# Nanobody mutations at a kinase domain surface

The target is a serine-threonine/tyrosine-protein kinase catalytic domain-containing protein from fabids.

Target sequence: MLKINAKSDVYSYGVVLLEIITRKRPVDPSFTDGQHVIQWVRGHLKSKKDPVEILDPKLQGYPDTQIQEMLQALGISLLCTSNWADDRPTMKDMMALLREI

Starting nanobody, numbered sequentially along the chain: QVQLQESGGGLVQPGGSLRLSCAASGFTFFITAMGWFRQAPGKEREFVAASRRIGGRTNYADSVKGRFTISTDNAKNTVYLQMNSLNSGDTAVYYCAAGLVGSRRLRKPDDADYWGQGTQVTVSS

Structure prediction before any mutation:
């Protein structure tokens, strides 16, 4: 029995979640050099800038607990979009991680 | 923005045990792996053990398998390294390391995004 591309489904979900959290398109006109939102987020984190800047600007004034939940969701979305399929969670694990927020 | 604080190093006789601790503070939400590296004098920093926050998987350097155990307390953002059956080859400064989301495995020094200041472990006869 062939498995449907479950890891590709997790990846696609991760991109959708990134779009929701950041309010950026996957290849957003605001990004330099045509980079993908995944690279944009990872670059921001590597530069040691405040990770709150990644979030939708309308969310940045929310209470710290809600900001923490959104940042956790952002972390899950980046795991789902790992370059290596074996490093991605399963769909079941992803849903469990999201429920724990 | 993430700070790592190690403790638990010291002097121990061969065959003895030590338990290292490392507490993470600050914006820990993007940490997906924590682990331990070590550096003996005149040598490059080398991987010892790592634990992934998601899925709970652990990995060990071959030289420490069966003797060292990595564990975590996620509520305290703390990782531990139980070191048993220590020998002179284990003498080194042990560094806590953390990898941000996107770090593949925390297996090489370049995989780490944050480092602690290190704690000395000395195994002497």
């Amino acid at each position: 029995m062939l498995k449907i591309n479950a890891k590709s489904d997790v990846y696609s979900y991760g991109v959708v979640l990134l779009e929701i959290i950041t309010r950026k398109r996957p290849v957003d006109p605001s990004f330099t050099d045509g980079q993908h939102v995944i690279q944009w987020v990872r670059g921001h984190l590597k530069s040691k800038k405040d990770p709150v800047e990644i979030l939708d600007p309308k969310l940045q004034g929310y209470p710290d607990t809600q900001i923490q939940e959104m940042l956790q969701a952002l972390g899950i979305s980046l795991l789902c979009t790992s370059n290596w399929a074996d490093d991605r969670p399963t769909m079941k694990d992803m849903m469990a991680l999201l429920r724990e927020i | 923005q993430v700070q790592l604080q190690e403790s638990g190093g010291g002097l121990v006789q061969p065959g003895g045990s030590l338990r290292l601790s490392c507490a993470a503070s600050g914006f820990t939400f993007f940490i997906t792996a924590m682990g331990w590296f070590r550096q003996a004098p005149g040598k490059e920093r080398e991987f010892v053990a790592a634990s992934r926050r998601i899925g709970g998987r652990t990995n060990y350097a071959d030289s420490v398998k069966g003797r060292f155990t990595i564990s975590t307390d996620n509520a305290k953002n703390t990782v531990y390294l139980q070191m048993n059956s220590l020998n002179s080859g284990d003498t080194a400064v042990y560094y806590c390391a953390a990898g941000l989301v996107g770090s593949r495995r925390l297996r090489k020094p370049d995989d780490a995004d944050y480092w602690g200041q290190g704690t000395q472990v000395t195994v002497s006869s």

Every structure and every gain, loss or tie in binding is computed rather than measured.

## The CDR loops and the target helices

The first variant carries R104→G in CDR3. The starting binder has no reliable placement on the target, so R104 has no assignable partner. With this mutation, the binder is predicted to bind more strongly, and it becomes the parent sequence, the best design so far and the basis for further mutation. G104 makes no lasting contact, so contacts do not explain the gain. Glycine may let the loop turn more easily.

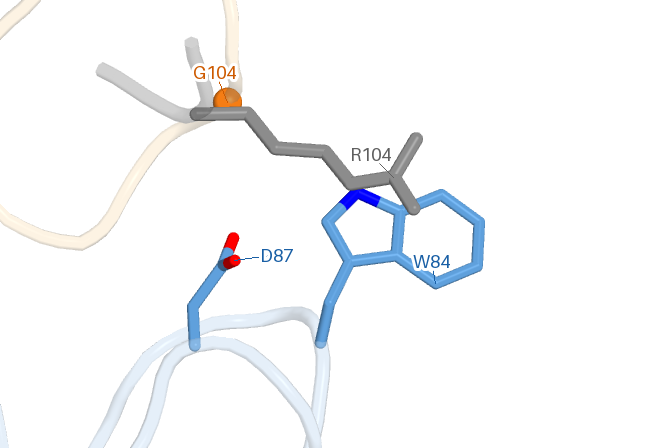
R104→G near target W84 and D87, with the old side chain in gray, the new residue in orange and the target in blue. Only one of the repeated predictions is pictured each time, with dashes for its possible hydrogen bonds; the text follows the consensus of the predictions, so the two can differ.

I31→L and T32→Y in CDR1 are combined with I54→V in CDR2. None of the old residues touches the target consistently. This set is predicted to outperform the parent sequence by a wide margin and is carried forward. The binder shifts, placing L31 against target P51 and L74 and V54 against target G75, I76 and L79, while Y32 grazes target L45. Binder F30, R52 and R57 gain contacts, and Q1 and F29 lose theirs. Aliphatic side chains plausibly suit this nonpolar helical surface, but no single mutation can be credited.

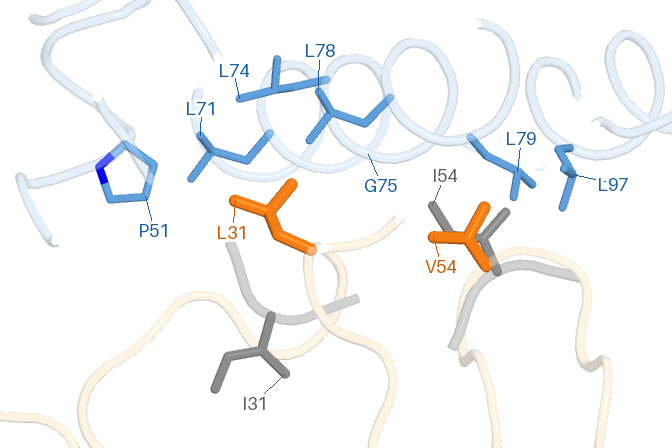
I31→L and I54→V near target P51, L74, G75 and L79, with the old binder laid onto the new pose.

G102→L replaces a CDR3 glycine whose backbone hydrogen-bonds to the backbone of target N83. Predicted binding falls sharply, and glycine stays. L102 lies against target R42 and L78, but binder L100 and V101 lose contacts with R42, and binder S103 loses its bond to N83. A side chain here probably displaces the loop.

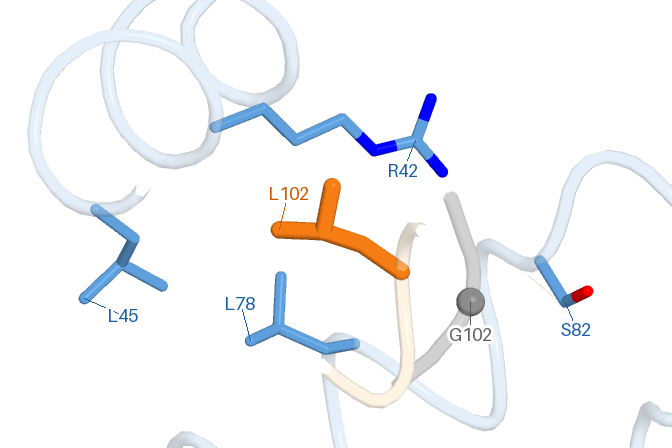
G102→L beside target R42, L45, L78 and S82.

F30→N changes a CDR1 residue that rests on target Q72 and G75. So mutated, the binder is expected to bind about as strongly, and the parent sequence is kept. N30 only brushes target L71, Q72 and G75, which suggests that the aromatic ring adds little.

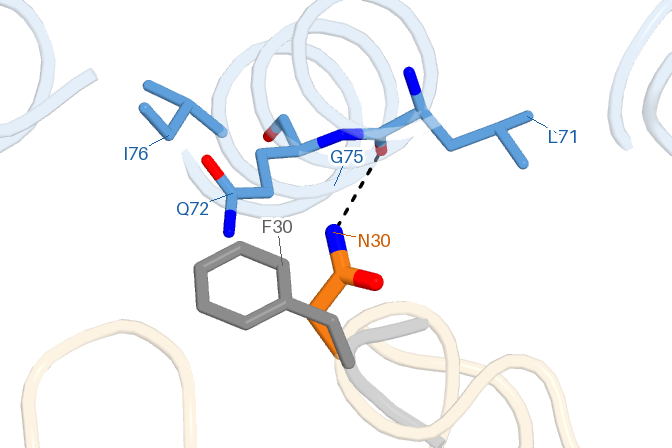
F30→N beside target L71, Q72, G75 and I76.

Y32→L replaces the CDR1 tyrosine that lightly touches target L45. The variant is predicted to fall far short of the parent sequence and is dropped. L32 has no stable contact, and binder R57 loses its hydrogen bond to the backbone of target D86. Tyrosine's slight contact does not explain so large an effect, and its ring may instead support the shape of the binding loops.

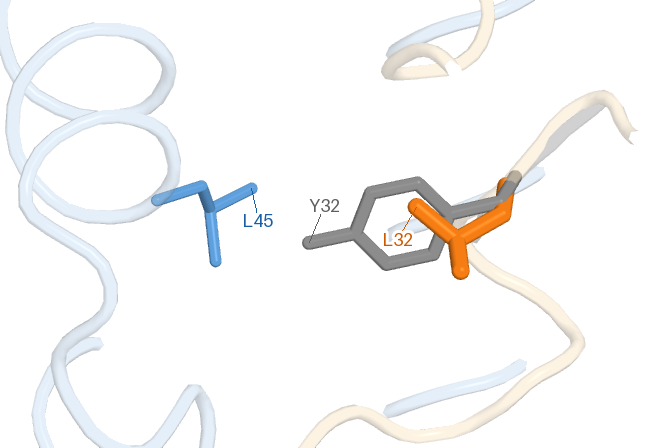
Y32→L near target L45.

V101→L lengthens a CDR3 residue that sits against target L78 and L79 and hydrogen-bonds through its backbone to target R42. Computed binding is essentially flat, and valine stays. L101 keeps the bond and lies on target G75, while binder F30 and V54 reach target L71 and L97, respectively. One set of nonpolar contacts appears to substitute for another.

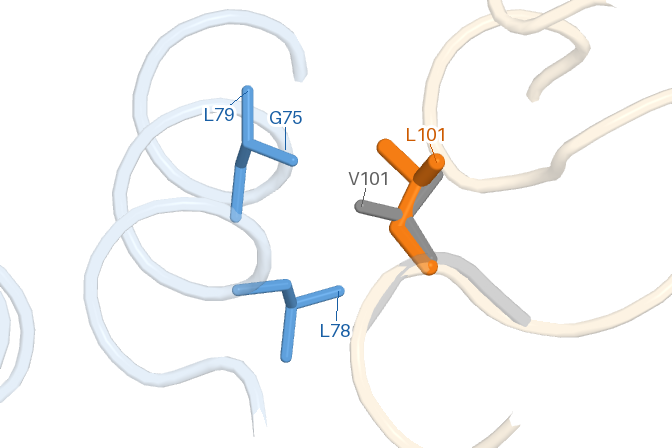
V101→L beside target G75, L78 and L79.

## CDR3 and the basic patch at target R42 and K46

The next variant combines F30→N, R52→I in CDR2, and S103→E and A112→V in CDR3. In the parent sequence, F30 rests on target Q72 and G75, and R52 contacts target L79 and the D87 backbone. S103 touches target R42 and bonds to N83, while A112 has no regular partner. With these mutations, the binder is predicted to bind more strongly, and all four are carried forward. E103 keeps the N83 bond, forms a salt bridge with R42 and touches target K46. N30 hydrogen-bonds to the backbone of target L71, I52 grazes L79, and V112 remains unengaged. An acid beside two basic residues is a plausible source of the gain, although its effect is not isolated.

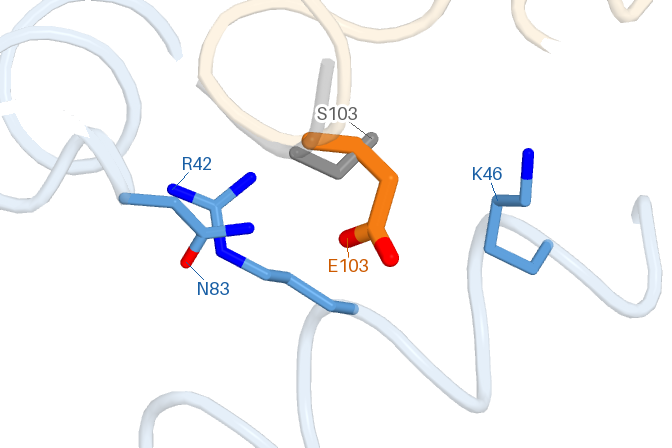
S103→E beside target R42, K46 and N83.

Y32→M, G55→M, V101→E and D113→E together alter all three CDRs. Y32 grazes target L45, G55 grazes target L79 and L97, V101 sits on target L78 and L79, and D113 forms a salt bridge with target K46. The set ranks far below the parent sequence in predicted binding and is discarded. No reliable complex emerges. Placing a carboxylate against two leucines could be costly, but any of the mutations may contribute.

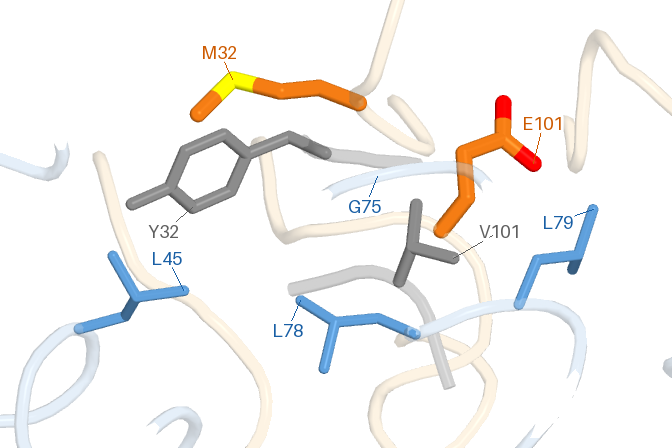
V101→E and Y32→M with target L45, G75, L78 and L79.

N30→T, L100→Q and E103→Y replace, respectively, the asparagine bonded to target L71, a CDR3 leucine lying on target R42, L45 and K46, and the glutamate paired with R42. Predicted binding is about level, so the parent sequence stands. T30 makes only light contacts and Y103 lies against R42 without a salt bridge, while Q100 hydrogen-bonds to R42, including its backbone. These new bonds may offset the lost charge pair.

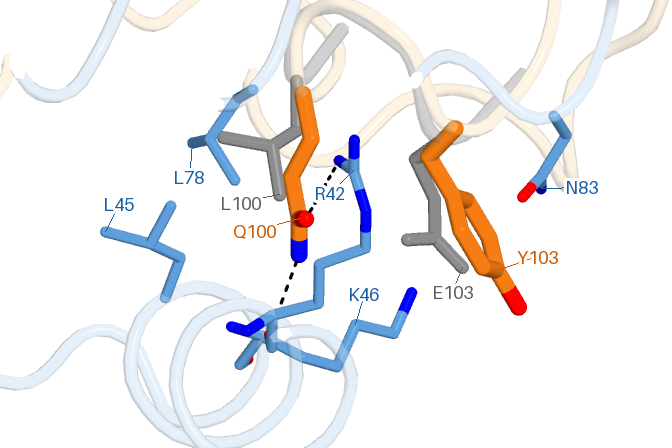
L100→Q and E103→Y near target R42, L45, K46 and N83.

L100→D alone puts an acid where leucine contacts target R42, L45 and K46. The resulting binder is expected to bind much less strongly and is not kept. D100 forms a salt bridge with R42, but binder V101 loses its backbone bond to that residue, and neither position 100 nor binder L31 still rests on L45. Since glutamine is tolerated in the preceding combination, the likely problem is aspartate's charge or short reach beside L45, more than polarity itself.

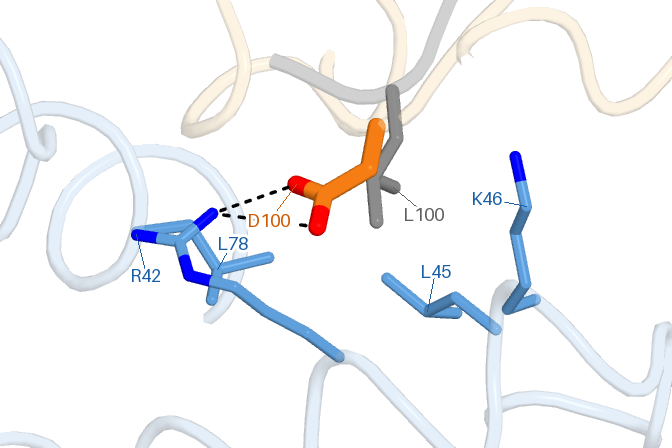
L100→D beside target R42, L45, K46 and L78.

Y32→D is combined with L100→I, E103→K and R105→N in CDR3. Y32 and L100 adjoin target L45, E103 pairs with target R42, and R105 lies on target W84 while pairing with D87. This set is predicted to underperform the parent sequence greatly and is dropped. The binder cannot be placed with confidence. Repulsion between K103 and the target's basic patch is one possible cause, and the loss of Y32 is another.

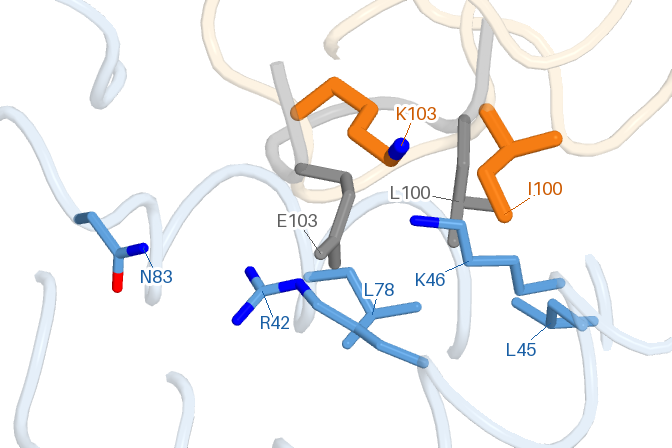
L100→I and E103→K with target R42, L45, K46 and N83.

## The target surface from S82 to D87

G102→R, E103→L and G104→S change consecutive CDR3 residues. The first two bond through their backbones to target N83, E103 also pairs with target R42, and G104 brushes target W84. Computed binding drops steeply, and the parent sequence is retained. There is no dependable structure to inspect, but replacing both glycines may hinder the turn while the salt bridge is also removed.

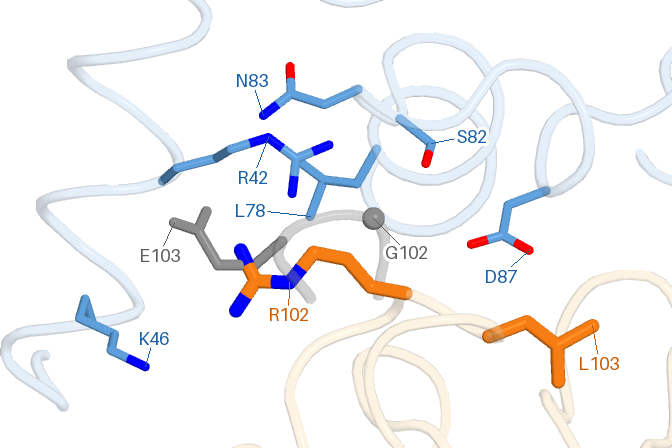
G102→R and E103→L with target R42, K46, S82 and N83.

R57→S shortens a CDR2 residue that hydrogen-bonds to the backbone of target D86 and forms a salt bridge with target D87. With serine here, the binder is predicted to bind about as strongly, and arginine stays. S57 makes no persistent contact. The arginine's interactions seem to offer little net benefit, perhaps because water competes for them.

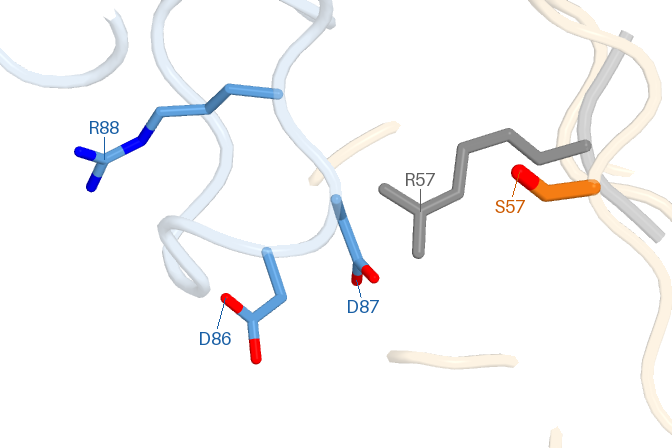
R57→S near target D86, D87 and R88.

L100→P, R105→S and Y114→N all fall in CDR3. L100 contacts target R42, L45 and K46, R105 contacts target W84 and D87, and Y114 rests on target K48. The set trails the parent sequence by far in predicted binding and is discarded. P100 disengages, S105 hydrogen-bonds to D87, and N114 only skims K48. Binder R107 gains a salt bridge with D87, which apparently cannot make up for lost packing or for proline's constraint on the backbone.

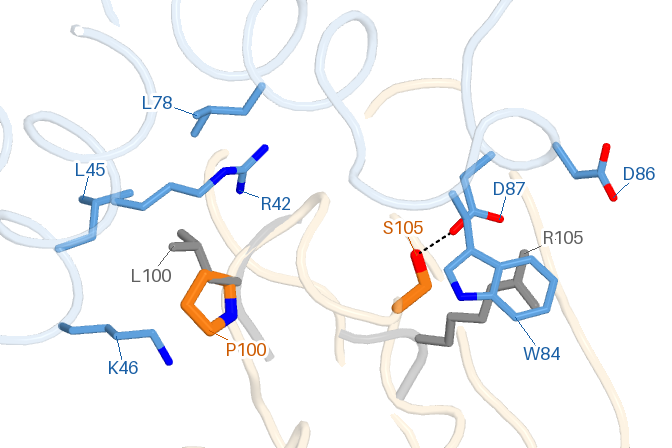
L100→P and R105→S with target R42, L45, K46, W84 and D87.

G102→R is next made alone, at the glycine bonded to the backbone of target N83. Predicted binding is far lower, and glycine is kept. The variant has no reliable placement. Both leucine and arginine are costly here despite their different chemistry, which points to a need for glycine's small size or backbone freedom.

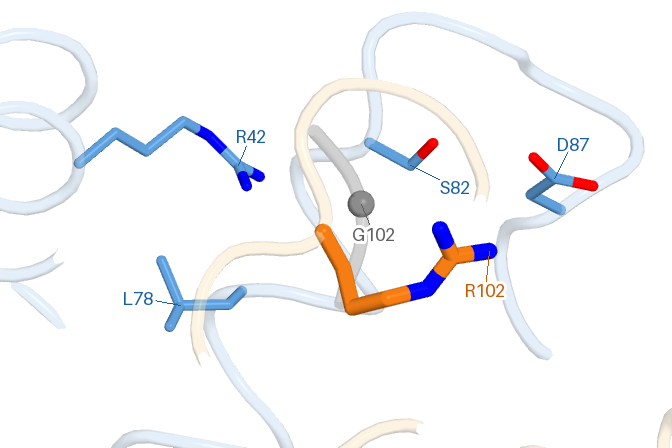
G102→R with target R42, L78, S82 and D87.

Y32→P, G55→Q, R57→Q and R105→Q are introduced together. Y32 lightly touches target L45, G55 lightly touches target L79 and L97, and both arginines pair with target D87. The mutated binder is expected to bind much less strongly and is set aside. Its position on the target is uncertain. Proline may distort CDR1, and losing both arginines may matter more than losing R57 alone, but these effects cannot be separated.

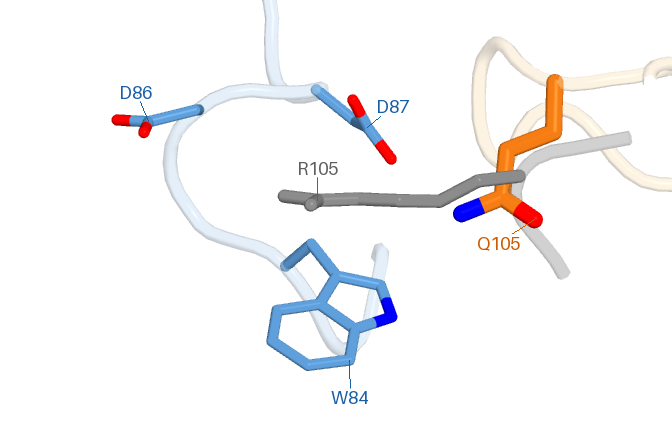
R105→Q with target W84, D86 and D87.

## CDR2 and the nonpolar helical face

R53→V changes a CDR2 residue with no consistent target contact. The variant is predicted to outperform the parent sequence and replaces it. V53 is also unengaged, but binder L31, I52 and V54 now settle against target L78, L79 and G75, respectively. The benefit is probably indirect, with valine favoring a loop shape that seats the surrounding residues more closely.

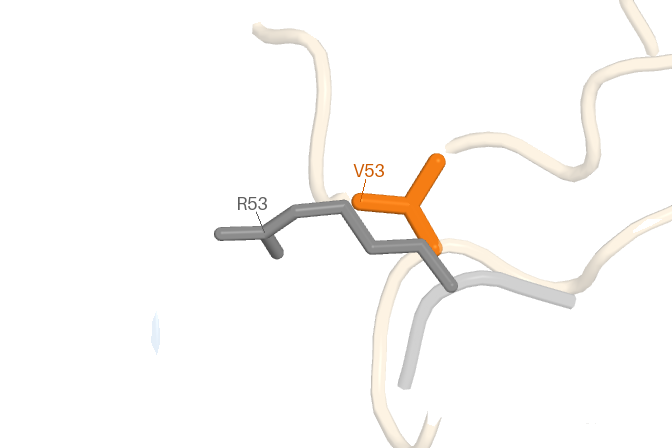
R53→V, with no target residue close enough to be drawn.

G55→T adds a side chain where CDR2 just reaches target L97. Modelled binding goes down, and glycine stays. T55 makes fuller contact with L97, but binder N30 loses its bond to target L71, and binder L31 and V54 come away from target L78 and G75. The added bulk may push the binder off its other contacts.

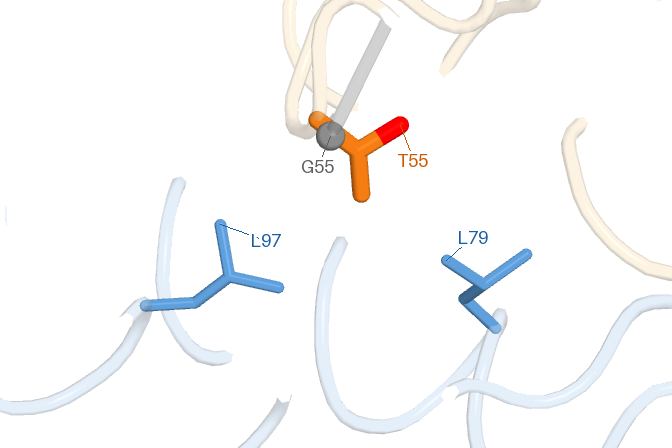
G55→T beside target L79 and L97.

N30→T and L31→Y in CDR1 are combined with V101→Y and R105→L in CDR3. N30 bonds to target L71, L31 sits among target L45, P51, L74 and L78, V101 rests on target L78 and L79, and R105 contacts target W84 and D87. With these mutations, the binder is predicted to bind much less strongly, and the parent sequence stands. Both tyrosines make broad contacts, but T30 lacks the L71 bond, and L105 loses the W84 contact and the D87 salt bridge. Those losses, or crowding by the rings, may outweigh the new interactions.

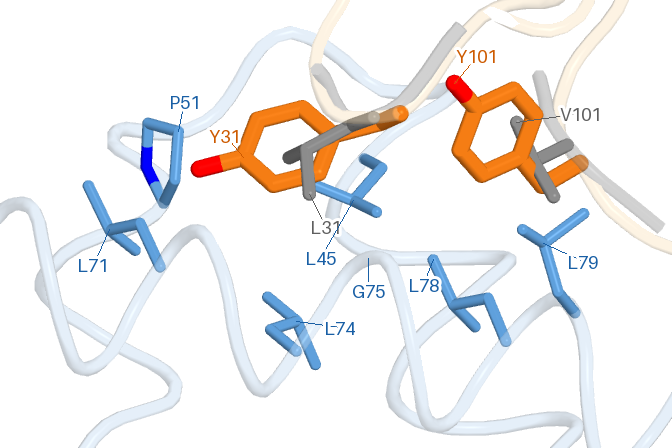
L31→Y and V101→Y with target L45, P51, L74, L78 and L79.

## The interface as a whole

The best design carries F30→N, I31→L, T32→Y, R52→I, R53→V, I54→V, S103→E, R104→G and A112→V. Its predicted binding is far better than that of the starting nanobody, and its interface is modelled with confidence.

Final sequence: QVQLQESGGGLVQPGGSLRLSCAASGFTFNLYAMGWFRQAPGKEREFVAASIVVGGRTNYADSVKGRFTISTDNAKNTVYLQMNSLNSGDTAVYYCAAGLVGEGRLRKPDDVDYWGQGTQVTVSS

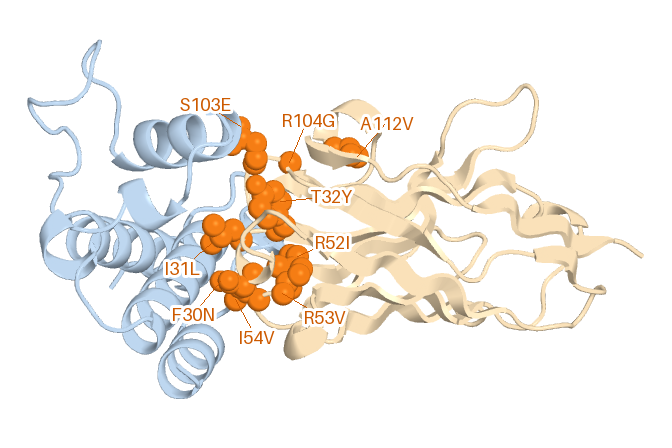
The whole final complex, with the target in pale blue, the binder in pale orange and side chains that differ from the start as orange spheres.

On the target's nonpolar helices, the predictions favor moderately sized aliphatic side chains. Binder L31, I52, V54, L100 and V101 cover the surface around target L45, P51, L74, L78 and L79. Around that surface they favor complementary charges, with binder E103 and D113 facing target R42 and K46, and binder R105 facing target D87 beside W84. None of these three is tested alone, and the salt bridge from binder R57 appears dispensable.

Loop shape seems just as important. The predictions favor glycine at binder position 102, where the backbone meets target N83, and at 55 and 104, together with tyrosine at 32 and valine at 53. Position 30 is more permissive, and 101 accepts leucine. They disfavor a large side chain at 102, threonine at 55, loss of the tyrosine at 32 and aspartate at 100, even where the new residue gains a contact of its own.